# Fitting a minibinder to a MaoC-like protein

The target was a MaoC-like domain-containing protein from Bacillales: MSQRILVTTEAIHQYADASKDMAPIHLIEDAAIKAGYKRPVAHGMYIMGLAQSLYLQEHPSHWISTFQMKFHKPLFVDTVAIFNFEYSYGSIQVTVTEDCGEVVASGTFDVIEVTL

The starting design was a 90-residue minibinder: MSNIEKFKEDLKKLLKEEGIVYFEYPGNAMMLFSEKELSDEVIKKIEELAKKHGVDVDLGKVPFDPAQLPFPNSSLPKMYFIWVKEKENQ

Here is the predicted structure of the unmutated complex.
């Protein structure tokens, strides 16, 4: 299954305020450019939380007991991210791609059944 | 207003009283940020509030290794993930 989410500047600023992760590479275009990025980049923890939220929305009887994710390249703010979840070998594989098709992050969930 | 919306409204009041900051994700999920571990009392209050509004809640610490983060940040608060759904059979 897959889901498309626009990662907006507004969401990233709200996340930064809540998490207190105010590193300028996430918030300020000039700071991102000086750090070698074309535009501000999303927080890794924002992406991880978003993956959890999207998975659980489609699987209301599950809960995520472990979660690992690797970030291969930055996800730029104001970019559509595509989250793909696939069951494999007793765990859930998640892949995050940009709208252009490049993989920006990948990871695994271990899940448990929490209903009934 | 749905049971989930009523629960979230009261939850936000509780979190404010306890000094816990939150961020809302789509799908009735929130990340909670706290300077210290949530006490058993706070967790119990959240569970009781869920029961009051007839919703199910899953709450746990964010299960990841800080070394996995792509950008350095040496000062992270305690982080919890909360997910809320309506009960069908309570």
């Amino acid at each position: 299954m897959s889901q498309r989410i626009l990662v907006t500047t507004e969401a990233i600023h709200q996340y930064a305020d809540a998490s207190k992760d105010m590193a300028p590479i996430h918030l300020i275009e000039d700071a991102a450019i000086k750090a070698g990025y074309k535009r501000p980049v999303a927080h890794g923890m924002y992406i991880m939380g978003l993956a959890q939220s999207l998975y659980l929305q489609e699987h209301p009887s599950h809960w995520i007991s472990t979660f690992q994710m690797k970030f291969h390249k930055p996800l730029f703010v104001d970019t559509v991210a595509i989250f793909n979840f696939e069951y494999s070998y007793g765990s859930i594989q998640v892949t995050v791609t940009e709208d252009c098709g490049e993989v920006v992050a990948s990871g695994t969930f271990d899940v448990i059944e929490v209903t009934l | 207003m749905s049971n989930i919306e009523k629960f979230k409204e009261d939850l936000k009041k509780l979190l404010k009283e306890e000094g816990i900051v939150y961020f809302e994700y789509p799908g009735n999920a929130m990340m909670l940020f706290s300077e210290k571990e949530l006490s058993d009392e706070v967790i119990k209050k959240i569970e009781e509030l869920a029961k009051k509004h007839g919703v199910d809640v899953d709450l746990g610490k964010v299960p990841f290794d800080p070394a996995q983060l792509p950008f350095p940040n040496s000062s992270l608060p305690k982080m919890y993930f909360i997910w809320v759904k309506e009960k069908e059979n309570q």

The binder's strands lay across two target helices, one carrying Q14, Y15, A18 and S19, and a central one running from M45 to Q57. A binder loop reached over to the neighbouring target strand, H62 to M69. All structures and binding outcomes described here came from computation, and none was measured.

Each variant was made from the parent sequence, meaning the best design up to that point, and compared with it.

## The central helix and its surroundings

The first mutation, F81Q, replaced a binder phenylalanine that rested on target G49, Q52, S53 and L56. The modelled interaction got weaker, and the variant could not be placed with confidence. Glutamine was probably a poor substitute for a flat, nonpolar ring against this helix.

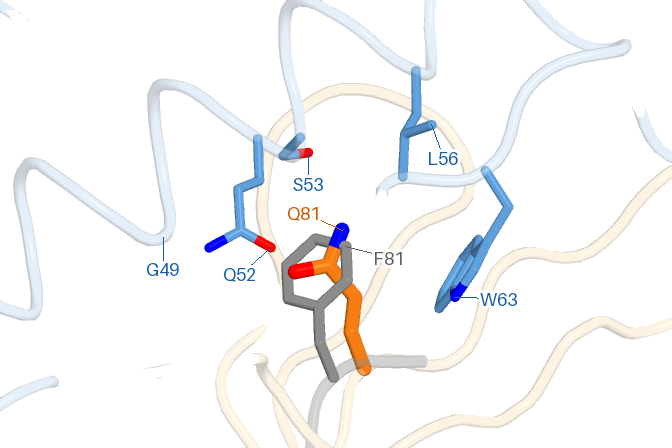
F81Q beside target G49, Q52, S53 and L56, with the old side chain in gray, the new one in orange and target residues in blue. Each close-up shows one of several predicted models, with close polar atoms joined by dashes; a bond that most other predictions lack is treated as absent in the text.

Y25R and F71I came together. On the binder's first strand, Y25 lay against target Y46, G49, L50 and S53 and hydrogen-bonded to the backbone of M45 and Y46. The binder's loop residue F71 touched target I25, H26, Y37 and V41. This variant was predicted to bind far worse. No reliable pose emerged, and the pair alone could not show which mutation mattered more.

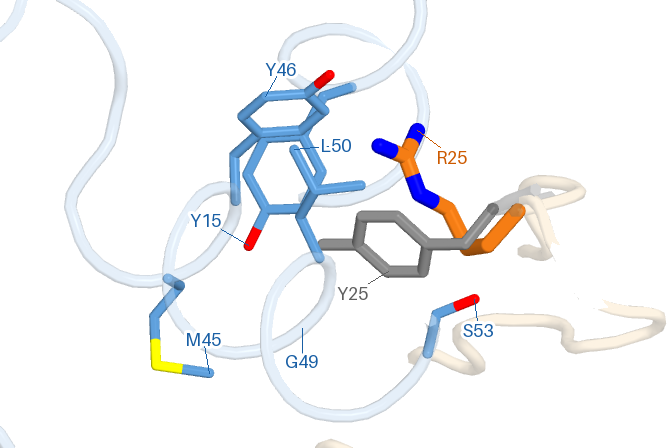
Y25R laid onto the parent's pose, near target M45, Y46, G49, L50 and S53.

E35Q removed the charge from a binder loop residue that had no steady contact with the target. Predicted binding worsened, and the binder's placement became uncertain. The contacts did not explain why.

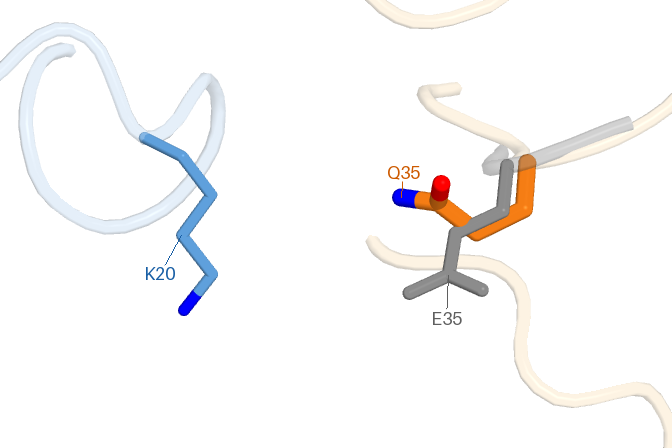
E35Q shown with target K20.

V62I added a carbon to a binder loop residue that only grazed target M45. The modelled interaction stayed about the same, so the parent sequence was kept. Isoleucine found no lasting contact, while binder W83 traded target P60 for Q57.

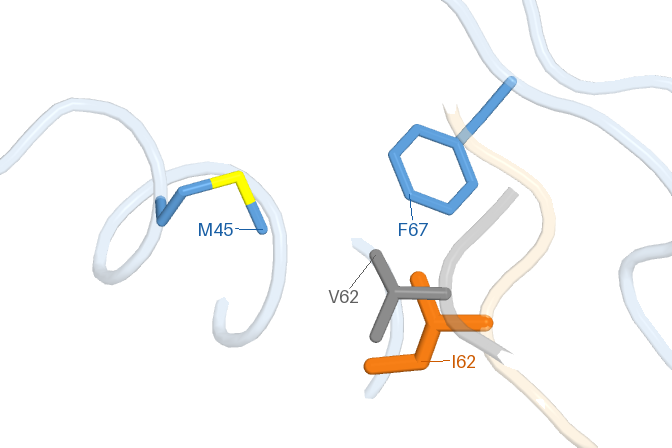
V62I shown with target M45 and F67.

Y25N put a short amide in place of the binder tyrosine on the central helix. The modelled interaction became far weaker, with no dependable pose. Asparagine was likely unable to cover target G49 and L50 or reach the backbone as tyrosine had.

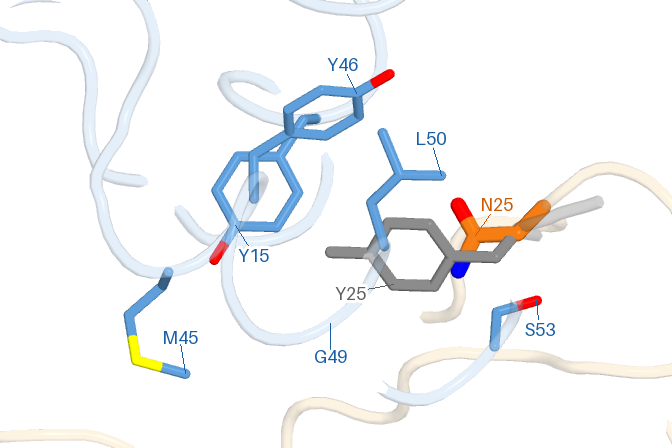
Y25N overlaid on the parent's pose, with target M45, Y46, G49, L50 and S53.

Y25K exchanged the same ring for a long, positively charged side chain. It too was predicted to bind far worse, and its position was unresolved. Length apparently could not make up for the lost aromatic surface.

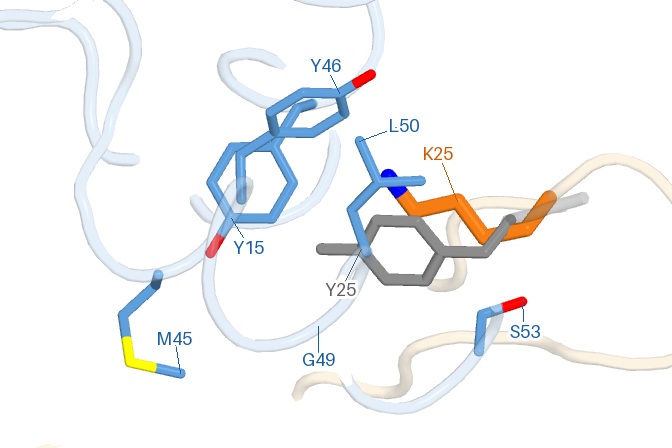
Y25K placed on the parent's pose, beside target M45, Y46, G49, L50 and S53.

V62F put an aromatic ring at the binder loop position that had just brushed target M45. The modelled interaction got stronger, and this variant became the parent sequence. F62 settled against target M45, M48, G49 and Q52, suggesting that it spanned a gap that valine and isoleucine could not. Elsewhere, binder P63 gained target Q52, binder F81 lost G49, and binder W83 moved from P60 to Q57.

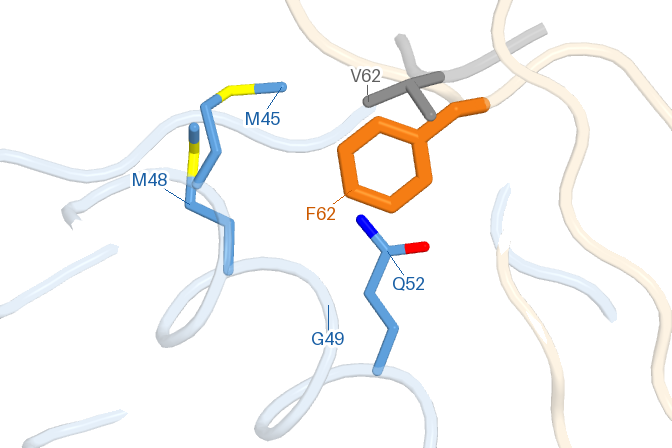
V62F beside target M45, M48, G49 and Q52.

Y25E introduced a negative charge where the binder tyrosine still covered the helix and bonded to the backbone of target Y46. Predicted binding was far worse, and no convincing pose was found. With both charges faring badly here, loss of the ring and the cost of burying a charge seemed likelier causes than the sign of that charge.

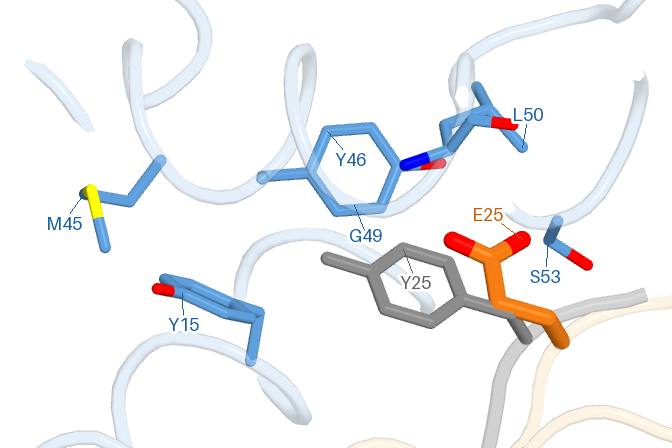
Y25E laid onto the parent's pose, among target Y46, G49, L50 and S53.

## The P60 loop and the Y15 helix

K85R changed a residue on the binder's fourth strand that hydrogen-bonded to the backbone of target P60. The prediction was essentially unchanged, and the lysine stayed. Arginine made only glancing contact with target P60, V114, T115 and L116, perhaps offsetting the lost bond.

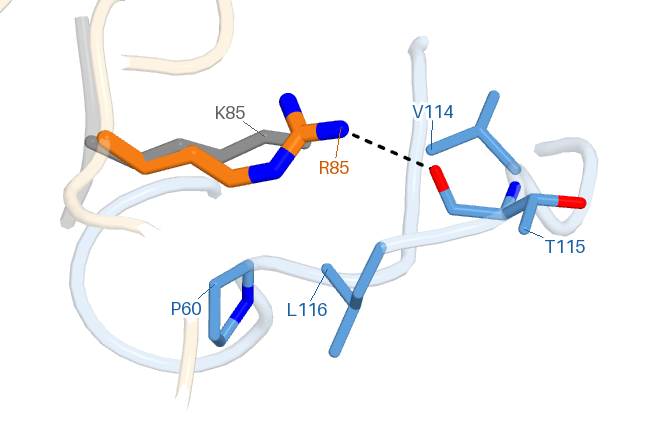
K85R near target P60, V114, T115 and L116.

F23D and Y25W altered two rings on the binder's first strand: F23, which touched target Q14, Y15 and Y46, and the tyrosine on the central helix. The modelled interaction got much weaker, leaving no trustworthy pose. Aspartate may have suited its aromatic neighbours poorly, or tryptophan may have been too bulky, but their effects could not be separated.

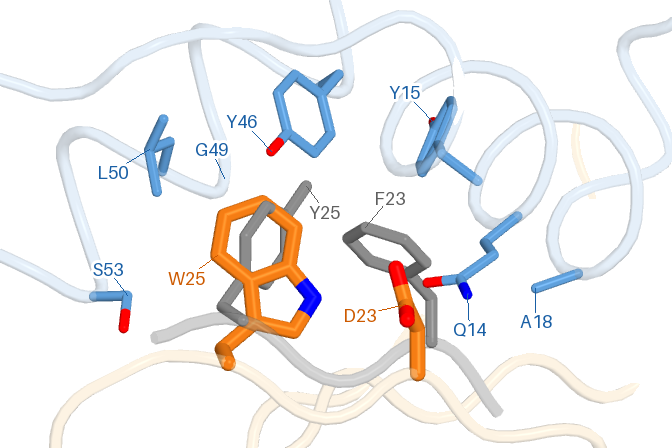
F23D and Y25W with target Q14, Y15, Y46, G49, L50 and S53.

F23N and Y25M replaced the same two rings with an amide and a flexible nonpolar chain. The variant was predicted to bind worse. N23 touched target Y15 and bonded to its backbone but lost Q14 and Y46, while M25 kept target Y46, G49 and L50 without tyrosine's hydrogen bond. Binder M31 gained target Y15, but bonds from binder P26 and Q68 disappeared. The new side chains seemed to replace the rings only in part.

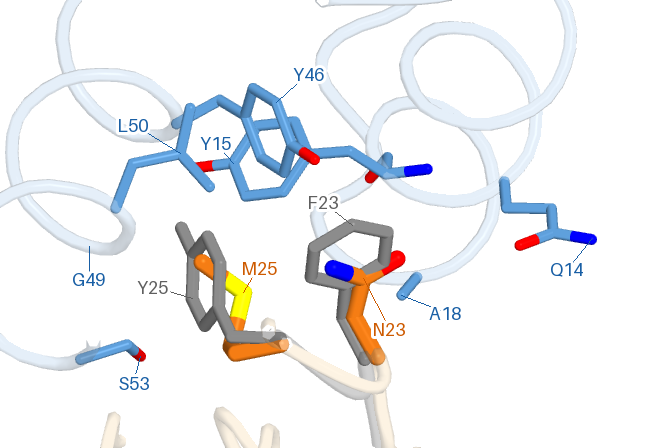
F23N and Y25M with target Q14, Y15, Y46, G49, L50 and S53.

F33Y added a hydroxyl to a ring on the binder's second strand that sat against target Y15, A18 and S19. The modelled interaction weakened. Y33 kept A18 and S19 but lost Y15, although binder F23 picked up target A18 and binder K85 reached L116. Accommodating the polar hydroxyl may have drawn the ring away from Y15.

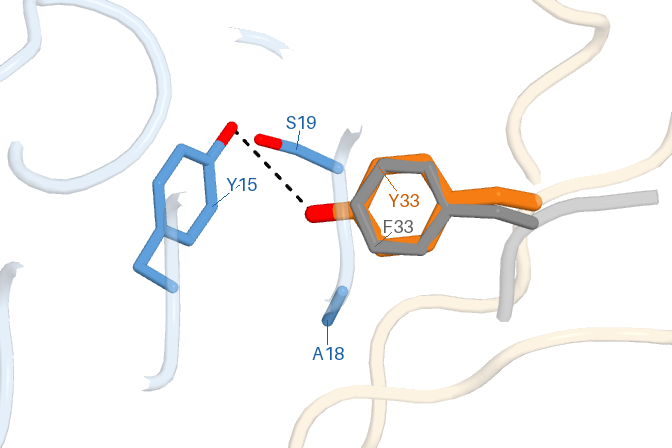
F33Y beside target Y15, A18 and S19.

F33Y was then paired with G60A, at a glycine on the binder's third strand that lightly touched target W63. Predicted binding fell sharply, and the pose was uncertain. Since the drop exceeded that of F33Y alone, the added methyl probably did harm of its own, possibly by crowding the interface.

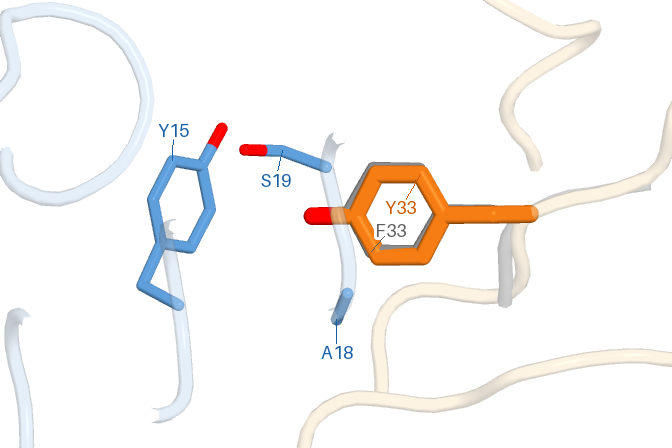
F33Y in the variant also carrying G60A, with target Y15, A18 and S19.

## From the central helix to the target strand

W83R replaced a tryptophan on the binder's fourth strand that leaned on target L56 and Q57, at the end of the central helix. This variant was predicted to bind far better and became the parent sequence, with V62F retained. R83 hydrogen-bonded to the backbone of target L56 and H62 and lay against L56 and P60. Helix ends often expose carbonyl oxygens, which plausibly suited arginine's several hydrogen-bond donors.

Other contacts shifted too. Binder P63 regained a backbone bond with target F67, binder F81 recovered G49 and binder E88 reached L116. Binder P26 and Q68 lost their hydrogen bonds, and binder A29 left target S53.

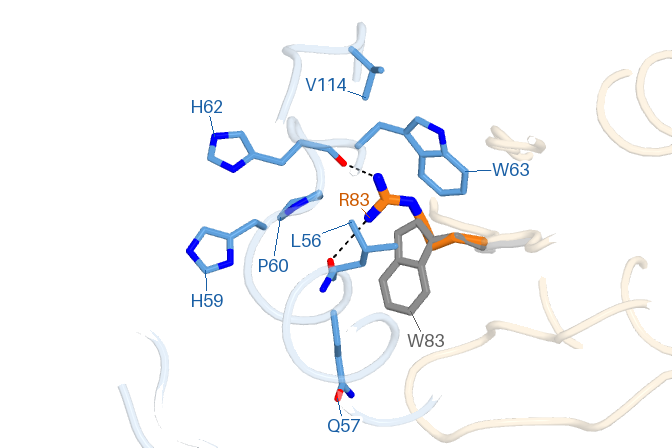
W83R among target L56, Q57, P60 and H62.

Y25S kept a hydroxyl but removed the binder ring covering target Y46, G49, L50 and S53. The modelled interaction got weaker. Serine bonded to target S53, and binder P26, M31 and L69 found extra contacts, but the backbone bond from binder P63 was lost. A small polar residue apparently could not replace tyrosine's broad coverage.

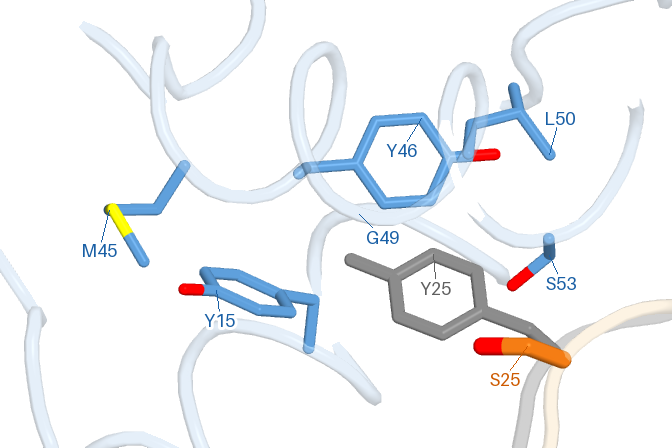
Y25S beside target Y46, G49, L50 and S53.

D56F and F64A added one ring to the binder and removed another. D56, on the third strand, had skimmed target L116, while F64, in the loop, had rested on target M45 and M48. The pair was predicted to bind better, and both mutations were kept. F56 lay against target T115 and L116, and A64 touched target S65. Binder F62 gained target F67, while binder P63 moved to M45, giving up Q52, T66 and its bond with F67. The gain could have come from covering the target's tail, from letting the loop resettle, or from both.

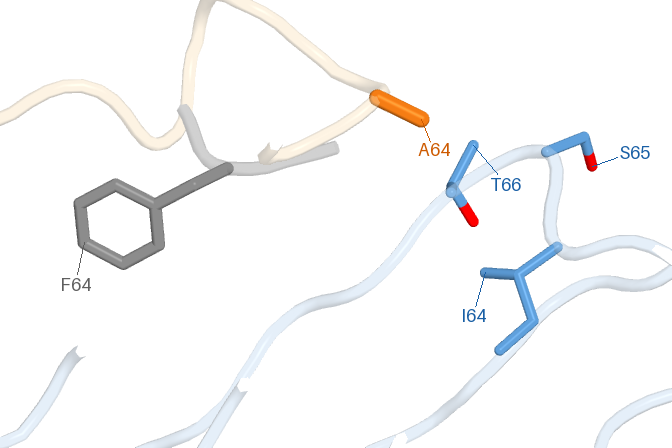
F64A with the old binder laid onto the new pose, near target I64, S65 and T66.

## The whole interface

The best design carried D56F, V62F, F64A and W83R and was predicted to bind far better than the start, with a confidently modelled interface.

Its sequence was: MSNIEKFKEDLKKLLKEEGIVYFEYPGNAMMLFSEKELSDEVIKKIEELAKKHGVFVDLGKFPADPAQLPFPNSSLPKMYFIRVKEKENQ

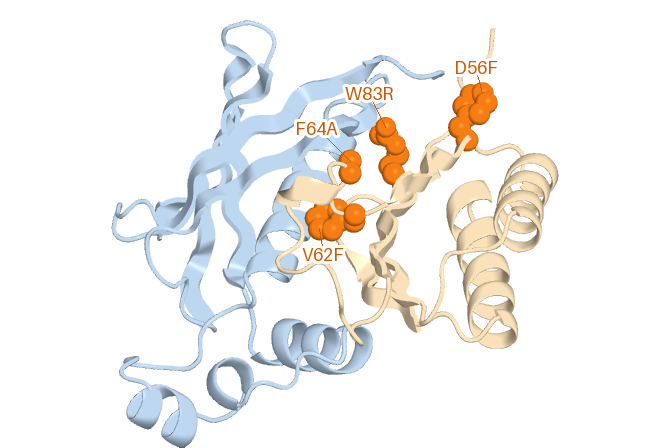
The final complex, with the target in pale blue, the binder in pale orange and side chains that differ from the start as orange spheres.

The predictions favored aromatic side chains across the target's helices. On the binder, that meant tyrosine at 25 to cover the central helix and bond to its backbone, phenylalanines at 62 and 81 along the same helix, and phenylalanine at 33 against target Y15. Binder F23 bridged both helices, though it was never changed alone. At the end of the central helix, the predictions favored arginine at binder position 83, within reach of the target backbone. Phenylalanine at 56 and alanine at 64 were supported only as a pair.

The binder changes to avoid, by the same predictions, were charged or small polar residues at 25, glutamine at 81 or 35, and tyrosine at 33, especially together with alanine at 60.